# Mutating a minibinder against a Microbacterium cupin protein

The target is an (S)-ureidoglycine aminohydrolase cupin domain-containing protein from Microbacterium, or possibly one domain of it. Its site combines strands bearing acidic and aromatic side chains, a leucine-containing helical patch, and loops that include an arginine-rich tail.

Target sequence: MTAPVRPVHLPGPAALPLGPATVRADALTEGFREAEREDHLDLLNGLEVGVWEGTAGRFPARRDGYSEVCQILGGRATLHTDGGEPVELRAGDTIVMPTGWSGRWELHEPLRKLYVIVHDRRSPRGESSEVP

Starting minibinder, 87 residues: PTYVDFLFGGYDRVDARALRFLLILLFDKFYTEEELYEISDFIKEYFEENGIGRSILLTKEDFVEVARLVVKEFPSVNAEDVEYYLQ

In silico complex, binder last:
Amino acid sequence: MTAPVRPVHLPGPAALPLGPATVRADALTEGFREAEREDHLDLLNGLEVGVWEGTAGRFPARRDGYSEVCQILGGRATLHTDGGEPVELRAGDTIVMPTGWSGRWELHEPLRKLYVIVHDRRSPRGESSEVP
Amino acid sequence: PTYVDFLFGGYDRVDARALRFLLILLFDKFYTEEELYEISDFIKEYFEENGIGRSILLTKEDFVEVARLVVKEFPSVNAEDVEYYLQ
């Protein structure tokens, strides 16, 4: 008999404790720190769910090979898309960065977000065509 | 093109989050699901211990290096079988 599949519950994600804060090496703001927690990881389906927080500051970002849905839980930011128009974000907003997106985050104050990451297409086990 | 070229799908470099997932796609051929979660944790710890932050871009050569470290740490599989896909 197998164990039942159980839901993953994020009670009050705006207040959940995160892992240790670390300095982001590619930040455009000196001493920019970020932290996160990984609440759900489905490796075979390429699904990740968690909470992220950053201090005020700017950093470049890309979504090469995956897309990300973000629900802003607190803070304010401007999302700058390379070659596109900026988007102003605040608590309660949802933003999707599709695969291939590149740009820059500009956090005007500490910002916390719930994130959902979906990695690009999966080859089904035993059904994939493989490189020699 | 190599299997690693296929996994990178036209990217020359990917961030640590993407690299970890690409490594899991490789290792799914060899390891059980339970082992894959242990391997995922090992890869995350490796990145943290070596100062590989979320923004650092990693190459196909980095992929191969980490893959070999994983096989060394998780020797339940035949290393030569994995090496076939890394060439």

All structures and binding effects here, however plausible, are computed rather than measured.

## Asp15 to Asn

The binder's loop residue Asp15 touches and hydrogen-bonds to target Tyr66. What follows from changing it to Asn?

The variant is a better predicted binder, and Asn15 is kept. It retains the Tyr66 bond and adds hydrogen bonds to the backbone of target Arg62 and, through its own backbone, to target Asp64. Removing a negative charge near Asp64 probably helps.

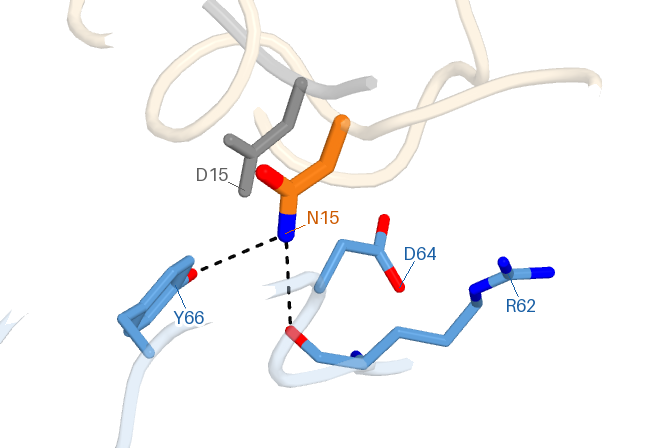
Asp15 to Asn, with the old side chain gray, the new one orange, and target Arg62, Asp64 and Tyr66 blue. In every panel, a dashed line is a polar contact in that particular model; the text counts only contacts that most of the models share.

## Asp28 to Glu

In binder helix 2, Asp28 hydrogen-bonds to target Ser123 and forms a salt bridge with Arg125. Does lengthening it to Glu matter?

Predicted binding is about the same, so Asp28 stays. Glu28 pairs with target Arg121 instead, apparently an even trade along the basic tail.

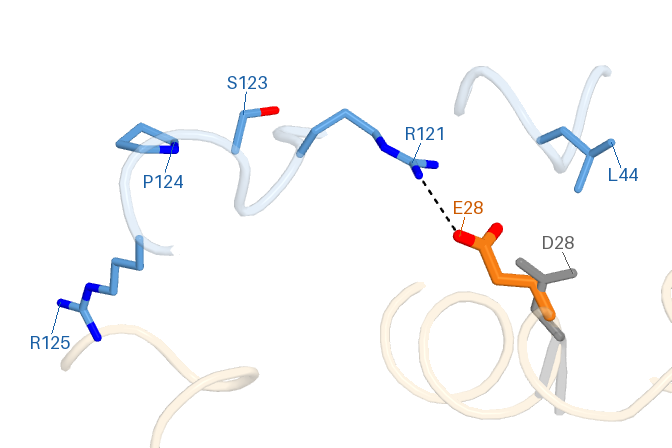
Asp28 to Glu, with target Arg121, Ser123 and Arg125.

## Phe8 to Gln and Phe21 to His

Binder Phe8, in helix 1, grazes target Arg121, while Phe21, in helix 2, rests against target Gly46, His119 and Arg121. What if they become Gln and His?

The predicted effect is neutral, and neither is kept. Gln8 lies against Arg121, while His21 touches His119 and hydrogen-bonds to the Arg121 backbone. These contacts may offset backbone hydrogen bonds lost from binder Phe6 and Asn15.

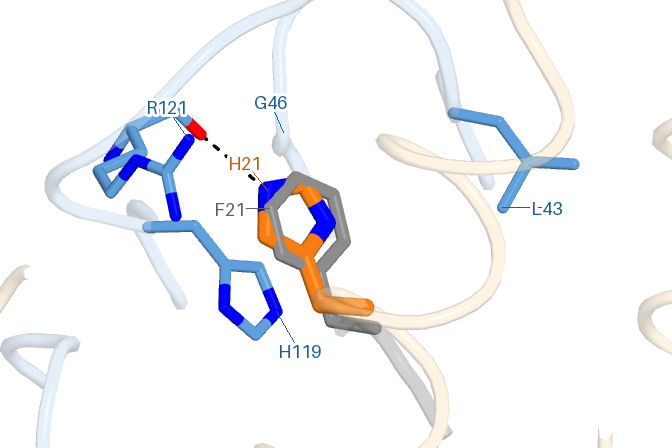
Phe21 to His, with target Leu43, Gly46, His119 and Arg121.

## Asn15 to Val

Binder Asn15 hydrogen-bonds to target Arg62, Asp64 and Tyr66. How does Val fare in this loop?

It brings a large predicted loss and is dropped. The variant cannot be placed reliably on the target, so its contacts are unknown. Unlike Asp and Asn, Val has no side-chain group to bond with Tyr66, and its branching may strain the loop.

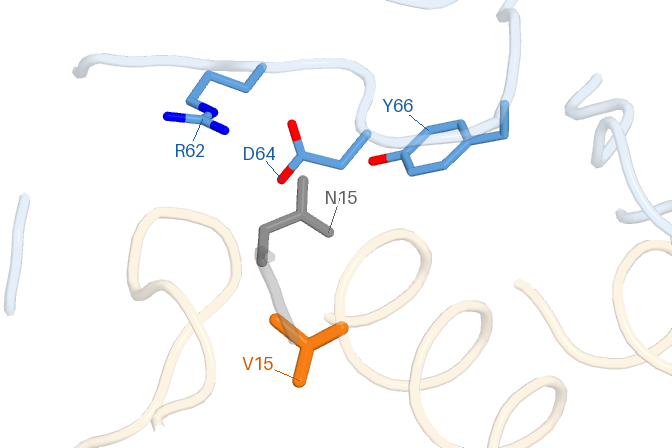
Asn15 to Val, laid onto the earlier design's pose, with target Arg62, Asp64 and Tyr66.

## Arg54 to Ser

The binder's loop residue Arg54 forms salt bridges with target Glu34 and Glu36 and touches target Arg24. What does shortening it to Ser do?

The predicted effect is positive, and Ser54 joins Asn15 in the best design so far. Ser54 has no lasting target contact, binder Arg17 settles against target Glu48, and Asn15 loses its bonds to target Arg62 and Asp64. These contacts do not readily explain the gain, though relief of repulsion from Arg24 is possible.

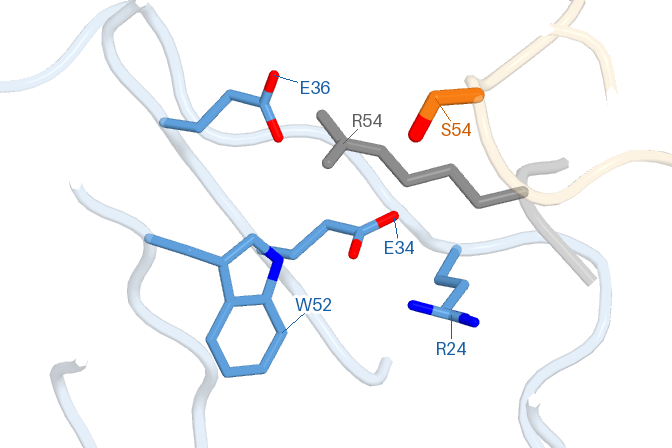
Arg54 to Ser, with target Arg24, Glu34 and Glu36.

## Phe6 to Tyr and Asp28 to Ala

Binder Phe6, in helix 1, touches target Arg121 and bonds to it through its backbone, while binder Asp28 holds target Ser123 and Arg125. What happens with Tyr and Ala in their places?

This is a poorer predicted binder, and both mutations are discarded. Neither new residue keeps a steady contact, and the binder shifts. Losing the acid's hold on the tail is a plausible cause, but the two effects cannot be separated.

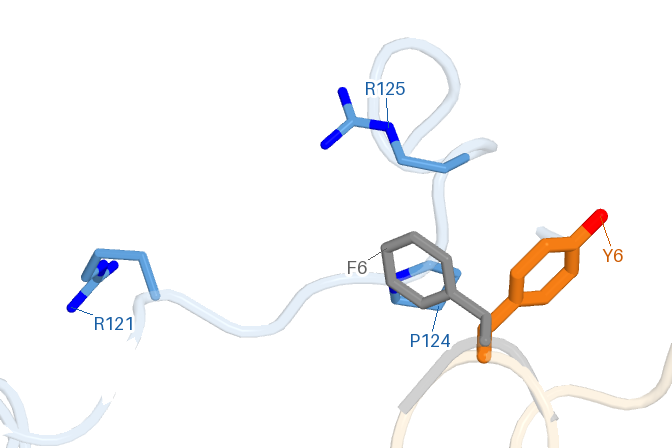
Phe6 to Tyr, with target Arg121, Pro124 and Arg125.

## Tyr11 to Glu

Tyr11, in a binder loop, leans against target Asp64. How does Glu compare?

The predicted effect is strongly negative, so Tyr11 stays. Glu11 gains a salt bridge with target Arg62 but sits close to the like charge of Asp64. That repulsion and the loss of the ring probably outweigh the new pairing.

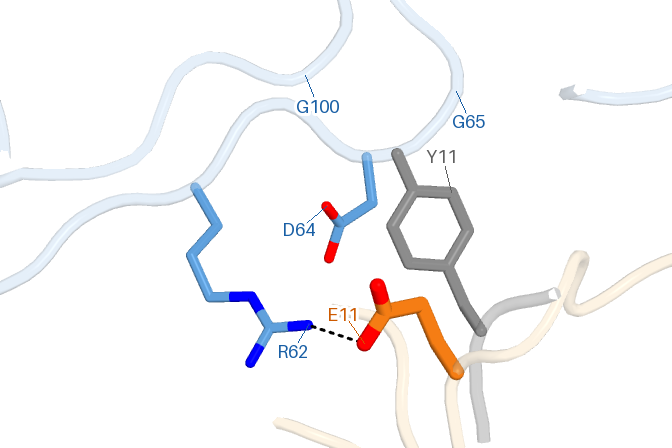
Tyr11 to Glu, with target Arg62 and Asp64.

## Phe21 to Ala

Binder Phe21 now touches target Leu41, Leu43, Gly46, Glu48 and His119. What comes of trimming it to Ala?

Predicted binding hardly changes, and Phe21 remains. Ala21 reaches only His119, while binder Tyr85 picks up target Val131. The ring seems to contribute less than its broad contact suggests.

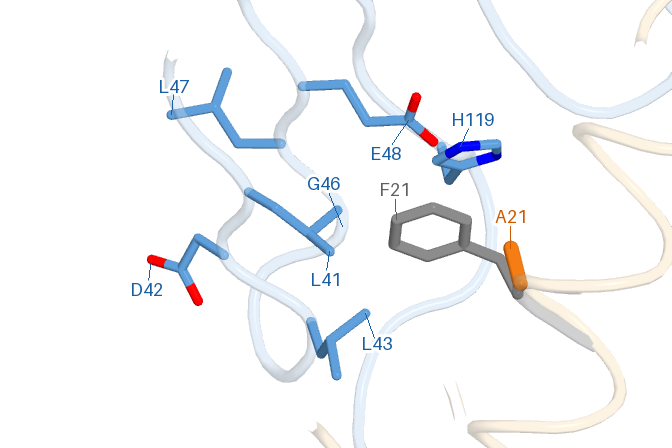
Phe21 to Ala, with target Leu41, Leu43, Gly46, Glu48 and His119.

## Tyr37 to Asn

From binder helix 3, Tyr37 lies against target Leu41 and Leu43 and hydrogen-bonds to their backbone. What is the effect of Asn here?

The variant is a far poorer predicted binder and is set aside. Asn37 makes no stable contact, the binder moves, and its Asp28 loses the Ser123 bond and Arg125 salt bridge to the target. Asn is probably too short to replace an anchor that orients the whole binder.

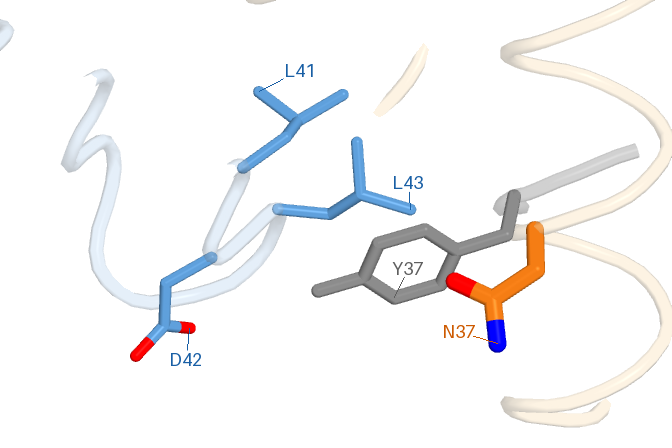
Tyr37 to Asn, with target Leu41, Asp42 and Leu43.

## Leu25 to Glu and Asp28 to Glu

In binder helix 2, Leu25 touches target Arg121, Arg122 and Ser123, and Asp28 bonds to target Ser123 and Arg125. What if both become Glu?

The pair gives a predicted gain, and both are carried forward. Glu25 hydrogen-bonds to the backbone of Arg122 and Ser123, while Glu28 touches target Leu44 and forms salt bridges with Arg121 and Arg125. Long acidic side chains appear to suit this basic tail. Glu28 alone is neutral in an earlier design, but Glu25 is not tried alone, so the credit belongs to the pair.

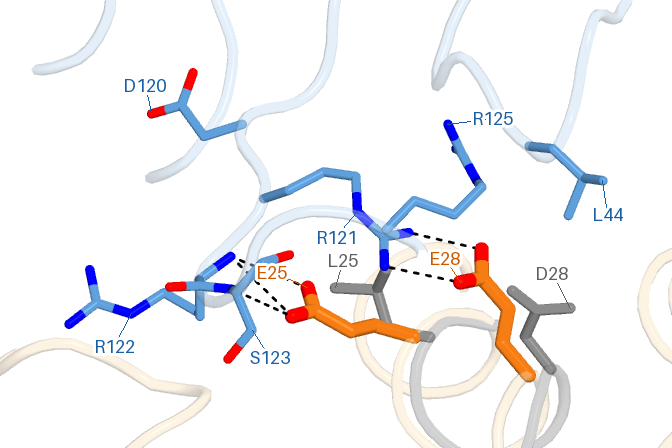
Leu25 to Glu and Asp28 to Glu, with target Leu44, Arg121, Arg122, Ser123 and Arg125.

## Phe6 to Trp

Binder Phe6 now touches target Arg122 and Pro132, with its backbone bonded to Arg122. Does the larger Trp make a difference?

The prediction is essentially unchanged, and Phe6 stays. Trp6 keeps the Arg122 contacts and exchanges Pro132 for target Ser123, suggesting that extra ring area adds little.

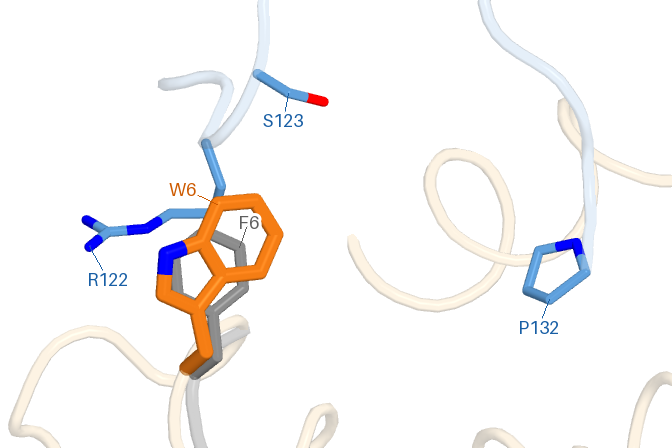
Phe6 to Trp, with target Arg122, Ser123 and Pro132.

## Phe6 to Trp and Glu33 to Ile

Binder Glu33, in helix 3, rests on target Leu44, and binder Phe6 on target Arg122 and Pro132. How do Ile33 and Trp6 fare together?

There is no clear predicted gain or loss, so neither is adopted. Trp6 spreads over target Arg122, Ser123, Val131 and Pro132, and Ile33 still meets Leu44. The carbon stem of Glu may already serve that leucine adequately.

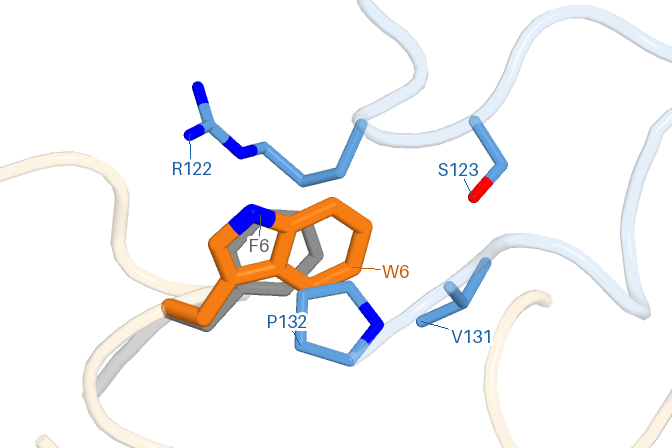
Phe6 to Trp, with target Arg122, Ser123, Val131 and Pro132.

## Phe21 to Lys

Binder Phe21 sits among target Leu41, Leu43, Gly46, Glu48 and His119. What does Lys do there?

A large predicted loss follows, and Phe21 is retained. Lys21 touches Gly46 and His119 but brings positive charge near target Arg121, and binder Glu28 loses its salt bridge to target Arg125. Since Ala is tolerated in an earlier design, charge is a likelier cause than the missing ring.

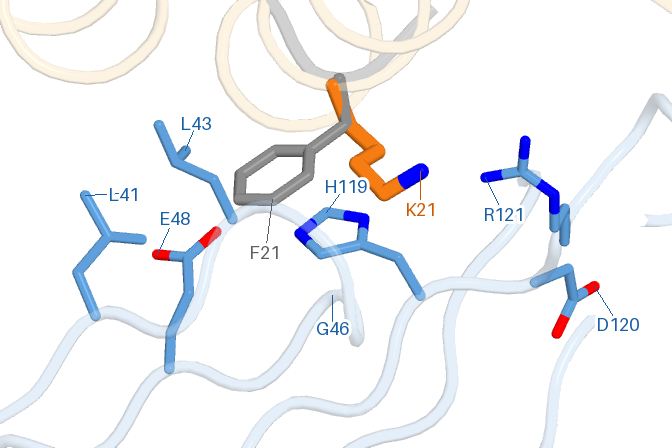
Phe21 to Lys, with target Gly46, His119 and Arg121.

## Phe6 to Asp and Glu25 to Gln

Binder Phe6 contacts target Arg122 and Pro132, while binder Glu25 bonds to the target backbone at Arg122 and Ser123. What results from Asp6 with Gln25?

Predicted binding stays level, and neither is kept. Asp6 forms a salt bridge with target Arg125 as binder Glu28 loses its own, and Gln25 keeps the Arg122 bond but not the Ser123 bond. Relocating a negative charge along the tail may roughly balance out.

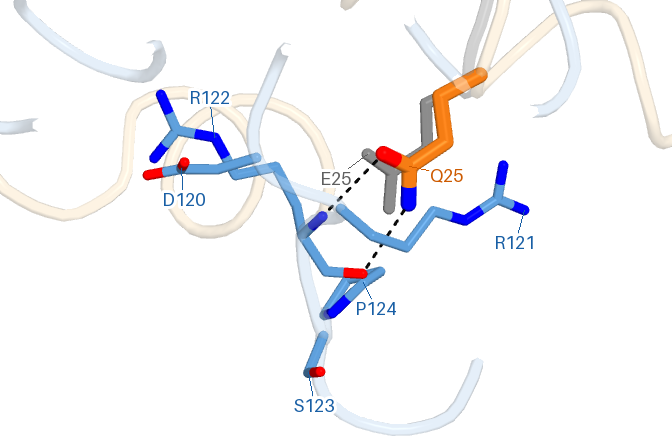
Glu25 to Gln, with target Arg121, Arg122 and Ser123.

## Phe21 to Met and Lys44 to Arg

Binder Phe21 spans the target surface from Leu41 and Leu43 to His119, and Lys44, in binder helix 3, pairs with target Glu38. How do Met21 and Arg44 compare?

The predicted effect is negligible, leaving the best design so far unchanged. Met21 touches Leu43 and His119, and Arg44 keeps the salt bridge, so each probably preserves enough of the original chemistry.

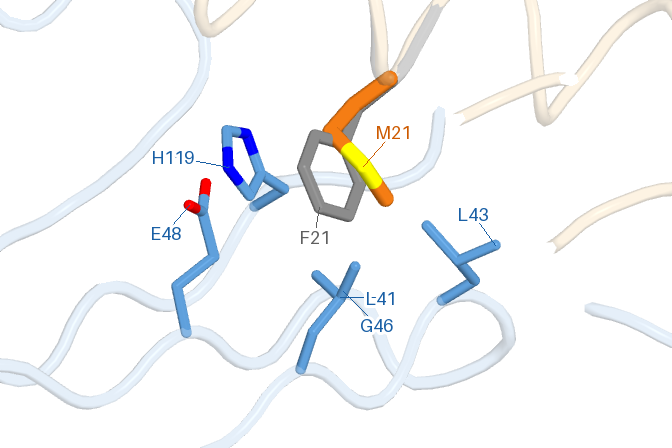
Phe21 to Met, with target Leu41, Leu43 and His119.

## Arg13 to Phe and Lys29 to Arg

The binder's loop residue Arg13 only brushes target Asp64, and Lys29, in helix 2, just reaches target Ser129. What if they become Phe and Arg?

The variant is a comparable predicted binder and is not taken up. Phe13 remains marginal to Asp64, while Arg29 touches and hydrogen-bonds to target Ser128. Both positions seem peripheral.

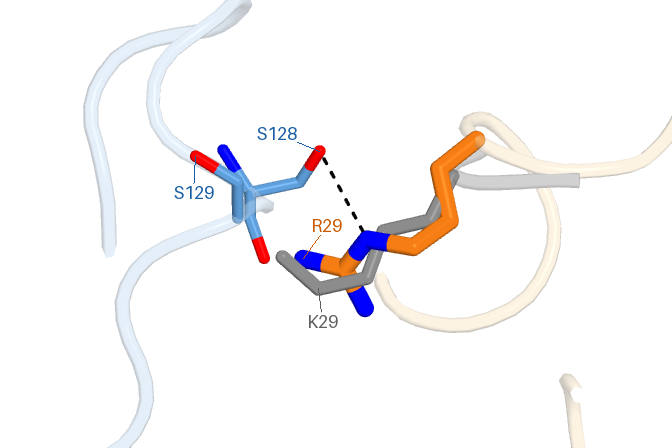
Lys29 to Arg, with target Ser128 and Ser129.

## The final design and what the predictions favor

The best design overall carries Asp15 to Asn, Leu25 to Glu, Asp28 to Glu and Arg54 to Ser, and is a far better predicted binder than the start, with a confidently modelled interface.

Final sequence: PTYVDFLFGGYDRVNARALRFLLIELFEKFYTEEELYEISDFIKEYFEENGIGSSILLTKEDFVEVARLVVKEFPSVNAEDVEYYLQ

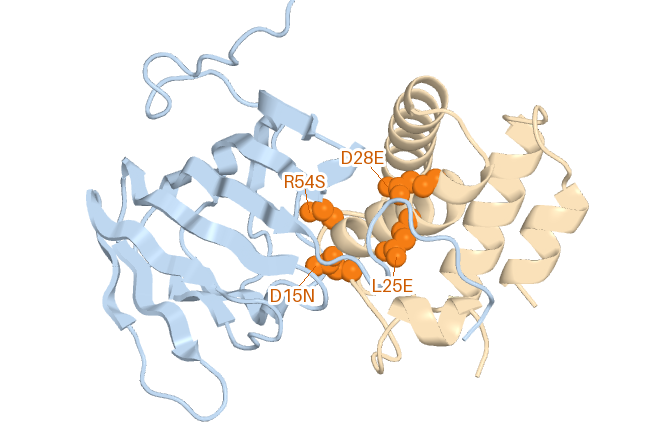
The final complex, with the target pale blue, the binder pale orange and the mutated side chains as orange spheres.

The predictions favor tyrosine at binder position 37, where it covers target Leu41 and Leu43 and reaches the backbone, and at position 11, beside target Asp64. Position 15 does best with neutral, hydrogen-bonding Asn facing target Tyr66, and positions 25 and 28 with a pair of glutamates facing the arginine-rich tail. Binder Arg17, Arg20 and Lys44 complement the target's Glu36, Glu38 and Glu48, although no variant removes their charges. Position 21 accepts varied uncharged side chains, and position 54 does better with Ser than Arg despite the lost salt bridges.

The predictions disfavor an acid at binder position 11, Lys at 21, Val at 15, short Asn at 37, and Tyr6 combined with Ala28. They favor charges that suit all their target neighbors, since one salt bridge may not make up for a like charge nearby.